The target is cell division protein ZapA from Bacteria division WOR-3, possibly a single domain of it. The site is a mostly helical surface with many charged side chains, bordered by strand residues. The binder is an antibody Fv.

Target sequence: METFVIKVLDREYSVRADSDSGHVLRIARIVDKKMRQIDRKFSHGSTARTAVLACMNLVDEYLKESKENTDWATRRIGTLIEKLDSVL

Starting design: VH: EVKLVESGGDLVKPGGSLKLSCAASGFTFSDHDMSWVRQTPDKRLEWVATIGDKGDLTYYPDSVKGRFTISRDNAKNTLYLQMSSLKSEDTAMYYCARLAGHSDDYLDYWGQGTTVTVSS VL: DIELTQSPSSLTVTAGEKVTMSCKSSQSLDGLFSGSNELTWYQQKPGQPPKLLIYWTDERASGVPDRFTGSGSGRDFTLTISSVQAEDLAVYYCQNEDNGRLTFGAGTKLELK

The two are predicted to dock like this:
């Protein structure tokens, strides 16, 4: 368990995690970038509101990527099944 | 006034090494991520390396990973690029460039560049 | 990895004409709440380094004339010059950042006749 200092919307946070520093810092940069993008579009929001929207945005990206991976795998398996049927 | 001045470009043979420097002034250097971007003779721009504002996080494309090392000295307001195992395809104008801030995704100021030529 | 494809590779126009050039991403750059603000344009005049022109898809950098307009969403982004001036002779590059990786398009060269 190690303590890391991360920076999000120009504020520093001390966090403790059981991961290497490169991974924690990279995650913090992804979060910071998303919060800055949302902060630009919703200039009236609190930091908490901005963080909620950033989380939702990141979860949306994750779910879309997971669906695309599943759809790709499903189409690939279907193609292989068709090829096998054609040679049997 | 933001100013970035690269130096250290030279003619080197394949397999050689070279260290580039970029002197920064006119802004708080430690507030900004920094990048090296090169322009090859065909005028294409290629990202080479990025370093976080504290120097604790670095990013490289596969084309240079393991051969190039980006570093910074925030006390001296200086960015570095250590290049080794140089190849002819590394021939380019090397630019020092500033990311607008921590975690920003665009380069708001560029230096004048320094030329690296890798030739037999 | 994201690829950026710029078209056309070059343009020759007369001063005063409207110019439109394209940057197409291999993947959508949209975010649910963040929008389509991950595309950057640079201008490089002969003998000079690149200079920031447009960031966040449509925001002009300081000192950039309002004849320059960036737009786009999804995979398709556009730089428009409403009335080209002689000083606009340059190569224009688009750029995106994805998890620390910067990607540049090959450029569109603008020439005046």
């Amino acid at each position: 368990m190690e303590t890391f200092v991360i920076k999000v919307l120009d504020r520093e946070y001390s966090v403790r995690a059981d991961s290497d520093s490169g991974h924690v810092l990279r995650i913090a940069r992804i979060v910071d970038k998303k919060m800055r993008q949302i902060d630009r579009k919703f200039s009236h929001g609190s930091t908490a509101r901005t963080a909620v929207l950033a989380c939702m945005n990141l979860v949306d990206e994750y779910l879309k990527e997971s669906k695309e991976n599943t759809d790709w795998a499903t189409r690939r398996i279907g193609t292989l099944i068709e090829k096998l049927d054609s040679v049997l | 006034e933001v100013k970035l001045v690269e130096s250290g470009g030279d003619l080197v043979k394949p397999g050689g090494s070279l260290k580039l420097s970029c002197a920064a002034s006119g802004f708080t250097f430690s507030d900004h991520d920094m990048s090296w971007v090169r322009q090859t003779p065909d005028k294409r721009l290629e990202w080479v390396a990025t370093i976080g504002d504290k120097g604790d996080l670095t990013y490289y494309p596969d084309s240079v990973k393991g051969r190039f090392t980006i570093s910074r000295d925030n006390a001296k307001n200086t960015l570095y690029l250590q290049m080794s195992s140089l190849k002819s395809e590394d021939t380019a104008m090397y630019y020092c460039a500033r990311l607008a801030g921590h975690s920003d995704d665009y380069l708001d100021y560029w230096g004048q560049g320094t030329t690296v030529t890798v030739s037999s | 990895d994201i690829e950026l494809t710029q078209s056309p590779s070059s343009l020759t126009v007369t001063a005063g004409e409207k110019v439109t050039m394209s940057c197409k991403s291999s993947q959508s750059l949209d975010g649910l709440f963040s929008g389509s603000n991950e595309l950057t344009w640079y201008q490089q005049k002969p003998g000079q380094p690149p200079k920031l022109l447009i960031y966040w898809t449509d925001e002009r950098a300081s000192g950039v004339p309002d004849r320059f307009t960036g737009s786009g969403s999804g995979r398709d982004f556009t730089l428009t010059i409403s009335s080209v001036q002689a000083e606009d002779l340059a190569v224009y590059y688009c750029q995106n950042e994805d998890n620390g990786r910067l990607t540049f398009g090959a450029g569109t060269k603008l020439e005046l006749k």

Numbering runs sequentially along each chain rather than following an antibody scheme. Binder residues are marked heavy or light, and all others belong to the target. All structures and binding effects here come from computational prediction, with none measured in a laboratory. Each variant is built on and compared with the working design, the best so far.

## Variant 1

What happens when the starting design receives heavy L57A + H102Y?

Predicted binding is greatly reduced, and the pair is dropped. Originally, heavy Leu57 in CDR-H2 lies against Gly22, Leu25, Arg26 and Arg29, while heavy His102 in CDR-H3 touches Lys7 and hydrogen-bonds to Arg29. Alanine offers less nonpolar surface, and tyrosine needs more room than histidine. Either could be responsible, but the variant cannot be placed reliably on the target, so its contacts are unknown.

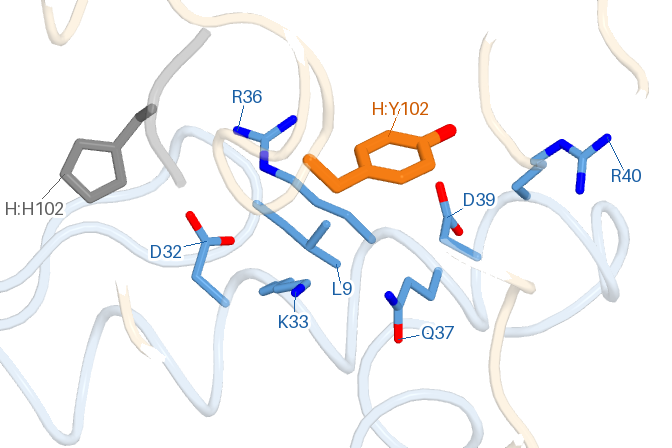
Heavy H102Y is overlaid on the earlier pose near Asp32, Lys33 and Arg36, with the old side chain gray, the new one orange and target residues blue. The close-ups each come from a single predicted structure, whose polar contacts are dashed; some don't hold up in repeat predictions, and the text doesn't count them.

## Variant 2

How does heavy D33P + light G31S fare?

The pair is predicted to be neutral and is not kept. Heavy Asp33 in CDR-H1 forms a salt bridge with Arg29, whereas proline makes no lasting contact. The bridge from heavy Asp53 to Arg29 also disappears, along with heavy His102's hydrogen bond to Arg29 and contact with Lys7. Light residue 31 only grazes Asn57, before and after. The contacts do not explain why these losses are tolerated.

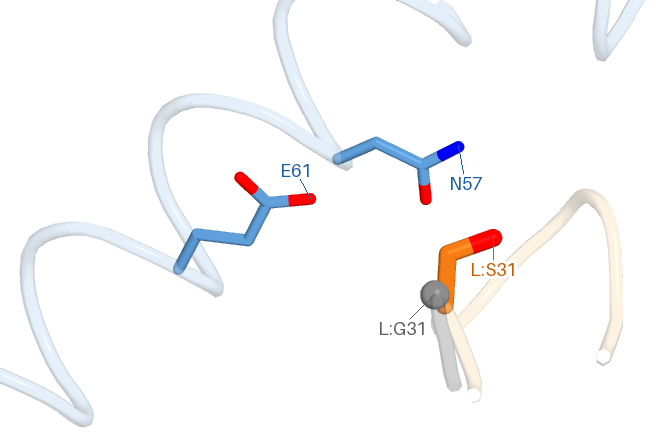
Light G31S is shown with Asn57 and Glu61.

## Variant 3

What does light S34G + L102I do?

It gives a better predicted binder, which becomes the working design. Light Ser34 in CDR-L1 rests against Gln37, while the glycine instead makes a backbone hydrogen bond to Asn57. Light Glu38 trades its hydrogen bond with Gln37 for a salt bridge with Arg40, and light Phe33 loses contact with Leu53.

Glycine allows backbone angles that other residues resist, which may let the loop settle against Asn57. Light residue 102 in CDR-L3 has no steady contact in either form, although an indirect contribution remains possible.

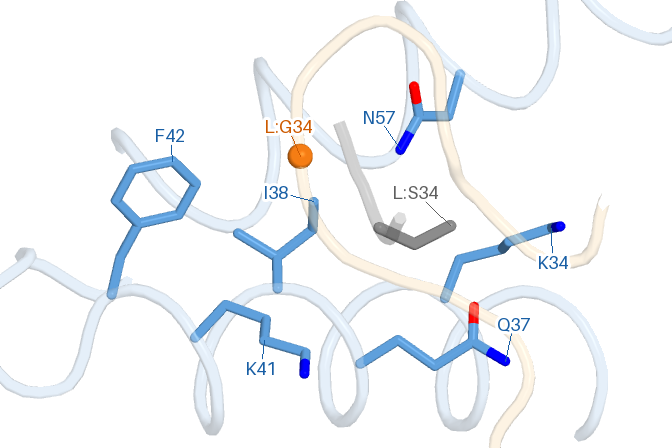
Light S34G is shown among Gln37, Ile38, Lys41 and Asn57.

## Variant 4

What is the effect of heavy D53Q + light L32F?

These substitutions are expected to hurt and are set aside. Heavy Asp53 in CDR-H2 pairs with Arg29, but neutral glutamine merely brushes Lys7, and heavy Tyr59 now leans on Arg29. Light Phe32 keeps the leucine's backbone hydrogen bond to Asn57 and its contact with Asp60. The lost charge pair is a tempting explanation, yet variant 2 loses it without penalty, so the bulkier phenylalanine may also matter.

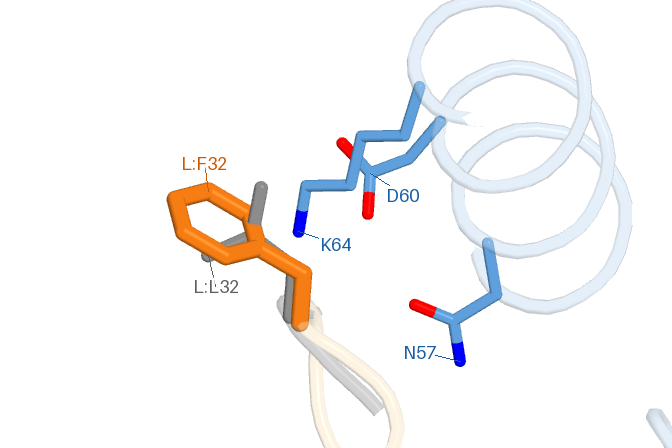
Light L32F is shown beside Asn57, Asp60 and Lys64.

## Variant 5

How does the design respond to heavy Y59G + light S36T?

It becomes a poorer predicted binder, so neither substitution stays. Heavy Tyr59 skims Arg26 and Arg29. With glycine there, those contacts vanish and heavy Asp56 leaves Leu25. Light residue 36 stays marginal, near Gln37 and Lys41 as serine and near Gln37 and Arg40 as threonine. The tyrosine may support CDR-H2, or the branched threonine may constrain CDR-L1.

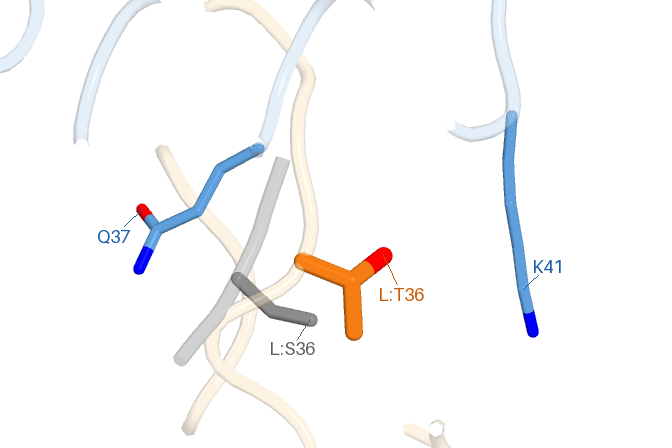
Light S36T is shown with Gln37 and Lys41.

## Variant 6

What does heavy L57V do on its own?

Predicted binding is essentially unchanged, and leucine stays. Valine reaches the same residues, Leu25, Arg26 and Arg29, suggesting that a shorter aliphatic group can still cover the target's leucine and the hydrocarbon stems of its arginines. Elsewhere, heavy Lys54 approaches the like-charged Lys7, and heavy Asp105 loses its salt bridge and packing with Lys33, with no evident net cost.

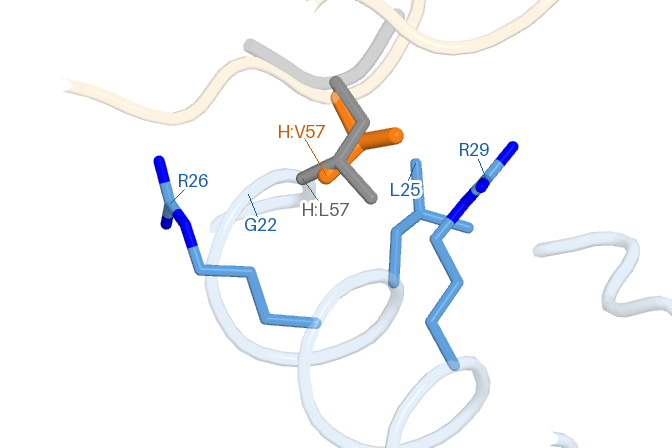
Heavy L57V is shown against Gly22, Leu25, Arg26 and Arg29.

## Variant 7

What follows from light F33Y?

The substitution is predicted to be deleterious and is discarded. Both rings lie against Met56 and Asn57, and the backbone hydrogen bond to Asn57 survives. Heavy Asp105 parts from Lys33, but it also does so in the neutral variant 6. A more plausible cause is that the added hydroxyl brings polarity and length to a largely nonpolar patch.

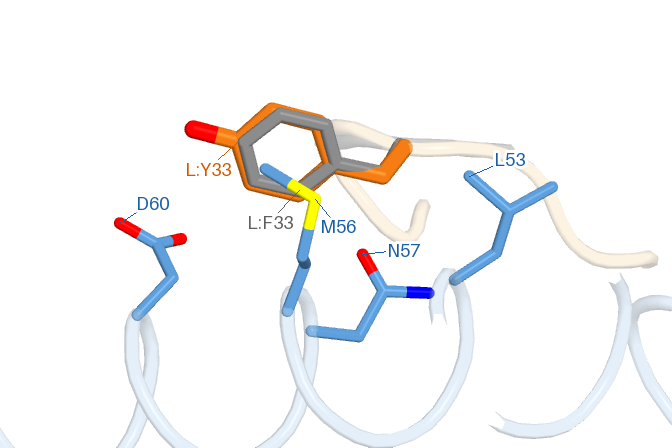
Light F33Y is shown with Leu53, Met56, Asn57 and Asp60.

## Variant 8

How does heavy T58A + S103E compare?

Predicted binding is reduced, and the working design stands. Heavy Thr58 makes a backbone hydrogen bond to Arg26, which is absent with alanine. In CDR-H3, heavy Ser103 hydrogen-bonds to Asp32, whereas glutamate lies against Arg36 instead. The link between heavy Asp105 and Lys33 also goes. A carboxylate is probably a poor neighbor for the acidic Asp32, though the change in CDR-H2 could cost as much.

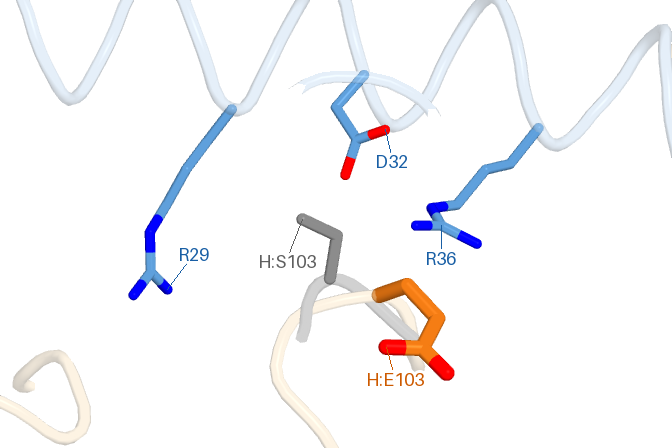
Heavy S103E is shown near Arg29, Asp32 and Arg36.

## Variant 9

What comes of heavy L57F + H102S?

The combination is expected to hurt and is not adopted. Heavy Phe57 keeps the leucine's contacts with Leu25 and Arg29 but exchanges Arg26 for Gly22, and heavy Thr58 loses its backbone bond to Arg26. Heavy His102 rests on Arg29, which the small serine hardly reaches. The ring may displace CDR-H2 while the serine leaves Arg29 less covered.

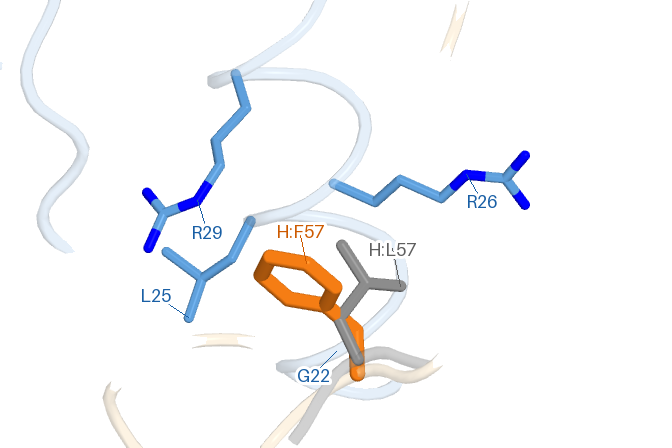
Heavy L57F is shown with Gly22, Leu25, Arg26 and Arg29, the old binder overlaid on the new pose.

## Variant 10

What happens with light G34S + N37A?

This is a far poorer predicted binder, and it is dropped. Restoring serine removes light Gly34's backbone bond to Asn57, leaving faint contact with Gln37 and Asn57. Light Asn37 hydrogen-bonds to the target's Gln37, which alanine's methyl group cannot do. Light Glu38 switches from Arg40 to Lys33, and heavy Leu57 gains contact with Gly22. The result suggests that this CDR-L1 hydrogen-bond network matters, without separating the two substitutions.

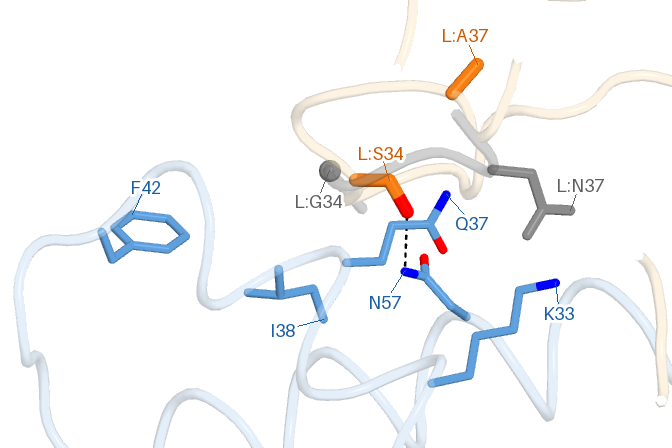
Light G34S + N37A is shown with Lys33, Gln37, Ile38 and Asn57.

## Variant 11

What is the result of light F33V?

Valine is predicted to be neutral, so phenylalanine remains. The side-chain contacts shift from Met56 and Asn57 to Leu53 and Met56, while the backbone bond to Asn57 holds. An aromatic ring therefore seems unnecessary here. Together with the tyrosine result, this suggests that nonpolar character counts for more than bulk.

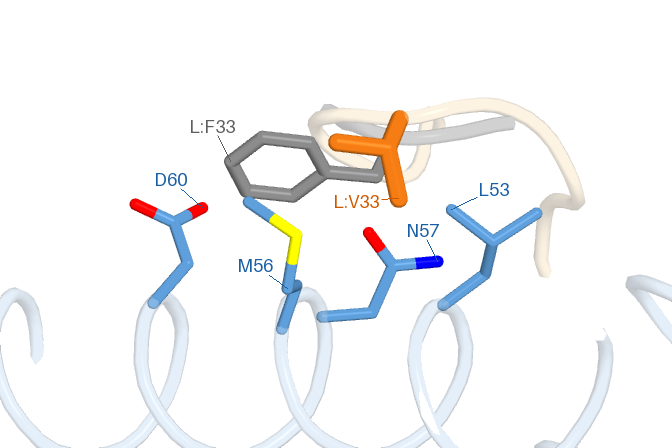
Light F33V is shown beside Leu53, Met56, Asn57 and Asp60.

## Variant 12

How does heavy L57I + light S36G perform?

Predicted binding is improved, and both substitutions enter the working design. Isoleucine covers Leu25, Arg26 and Arg29, just as leucine does. Light Ser36 grazes Gln37 and Lys41, and glycine only Gln37. Heavy Asp105 again releases Lys33, so that salt bridge appears dispensable. No new contact explains the gain, which might reflect a closer isoleucine fit, a more pliable CDR-L1, or both.

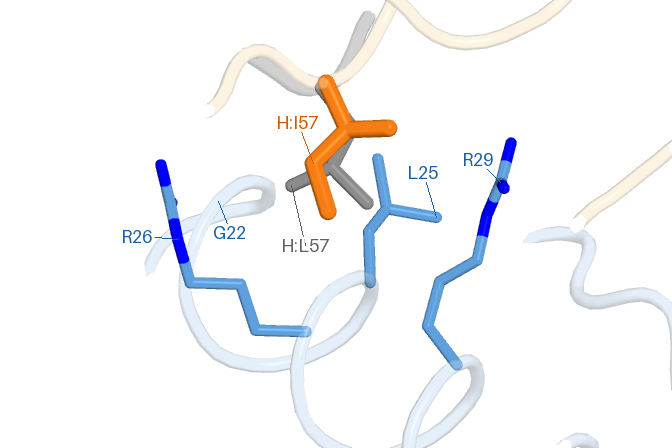
Heavy L57I is shown against Gly22, Leu25, Arg26 and Arg29.

## Variant 13

What does heavy S103N do?

It is predicted to be beneficial and is carried forward. In the working design, heavy Ser103 now touches Arg29 and has a backbone hydrogen bond to Lys33. Asparagine keeps both and adds hydrogen bonds to Asp32 and the backbone of Arg29. Alongside it, heavy His102 gains a backbone bond to Arg36, and heavy Asp104 forms a salt bridge with the same arginine.

This substitution acts alone, so it earns the credit. Its neutral amide can donate hydrogen bonds, unlike the glutamate of variant 8, and probably helps seat CDR-H3 along the helix.

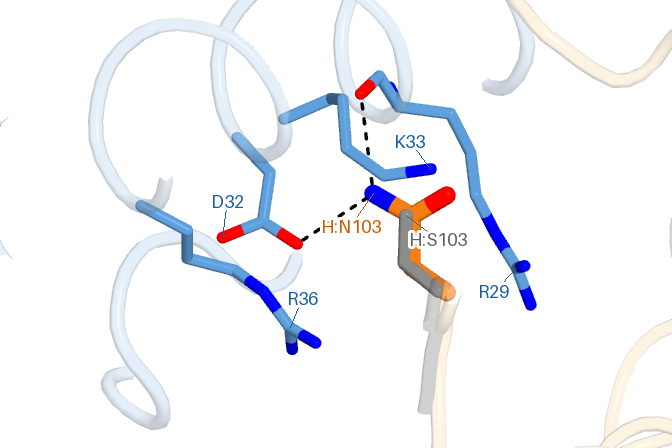
Heavy S103N is shown with Arg29, Asp32, Lys33 and Arg36.

## Variant 14

What is the effect of light F33A + N99L?

Predicted binding is about the same, and the pair is not retained. Like valine, light Ala33 touches Leu53 and Met56, giving up the ring's packing against Asn57 but keeping the backbone bond. Light residue 99 in CDR-L3 meets Ile30 as either asparagine or leucine. Both positions seem tolerant, although opposing effects could be cancelling.

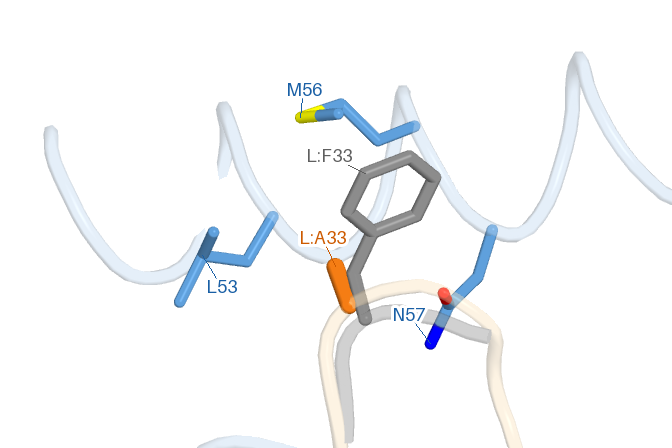
Light F33A is shown with Leu53, Met56 and Asn57.

## Variant 15

How does heavy D104W + light L32H fare?

The pair is expected to hurt and is left out. Tryptophan lies against Arg36 but cannot reproduce heavy Asp104's salt bridge. Light His32 keeps the leucine's backbone bond to Asn57 and contact with Asp60, adding a hydrogen bond to Asp60. Heavy His102 also bonds to Arg29, and light Phe33 reaches Asp60. Losing the charge pair may outweigh these additions, though the histidine could itself be unfavorable.

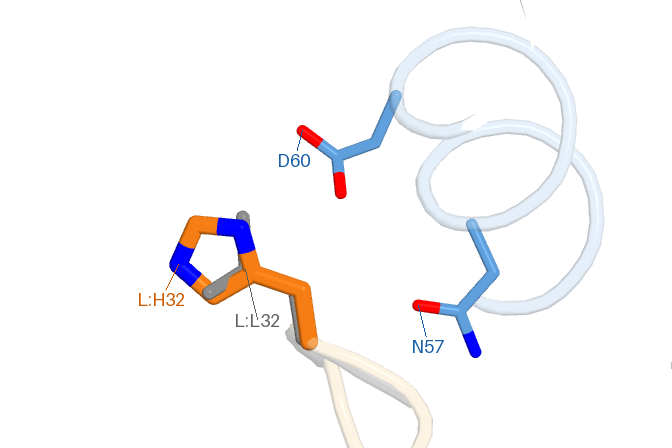
Light L32H is shown beside Asn57 and Asp60.

## The resulting design

The best design is variant 13, carrying heavy L57I + S103N and light S34G + S36G + L102I. It is a far better predicted binder than the start, with a confidently modelled interface.

Final sequence: VH: EVKLVESGGDLVKPGGSLKLSCAASGFTFSDHDMSWVRQTPDKRLEWVATIGDKGDITYYPDSVKGRFTISRDNAKNTLYLQMSSLKSEDTAMYYCARLAGHNDDYLDYWGQGTTVTVSS VL: DIELTQSPSSLTVTAGEKVTMSCKSSQSLDGLFGGGNELTWYQQKPGQPPKLLIYWTDERASGVPDRFTGSGSGRDFTLTISSVQAEDLAVYYCQNEDNGRITFGAGTKLELK

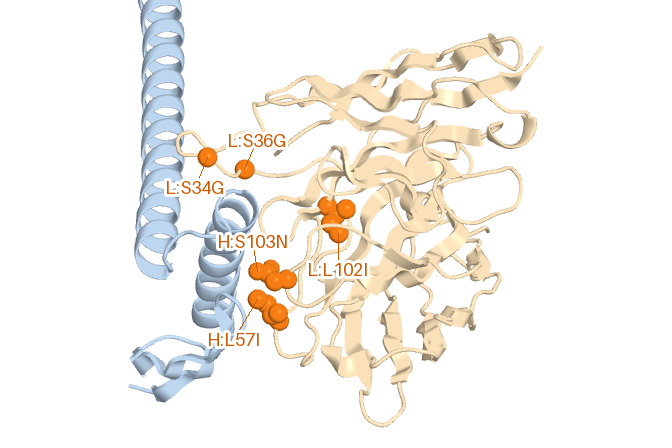
The final complex shows the target in pale blue, the binder in pale orange and side chains that differ from the start as orange spheres.

## What this target favors

On the heavy chain, the predictions favor an aliphatic residue at position 57 over Leu25, Arg26 and Arg29, and a neutral amide at 103 beside Asp32. The best design surrounds these with acidic partners for the target's basic residues: heavy Asp33 and Asp53 for Arg29, heavy Asp104 for Arg36, light Glu38 for Arg40 and Lys41, and light Glu97 for Lys33. Heavy Lys54 pairs with Glu12. Some salt bridges can be lost without a predicted penalty.

On the light chain, the predictions favor backbone hydrogen bonds from positions 32 to 34 to Asn57, glycine at 34 and 36, and asparagine at 37 facing Gln37. Light position 33 accepts nonpolar side chains of varied size near Met56, but tyrosine is disfavored.

Other choices to avoid rest on paired substitutions and are less certain. They include rings at light 32, alanine or phenylalanine at heavy 57, glutamate at heavy 103, and giving up heavy Thr58, Tyr59, His102 or Asp104.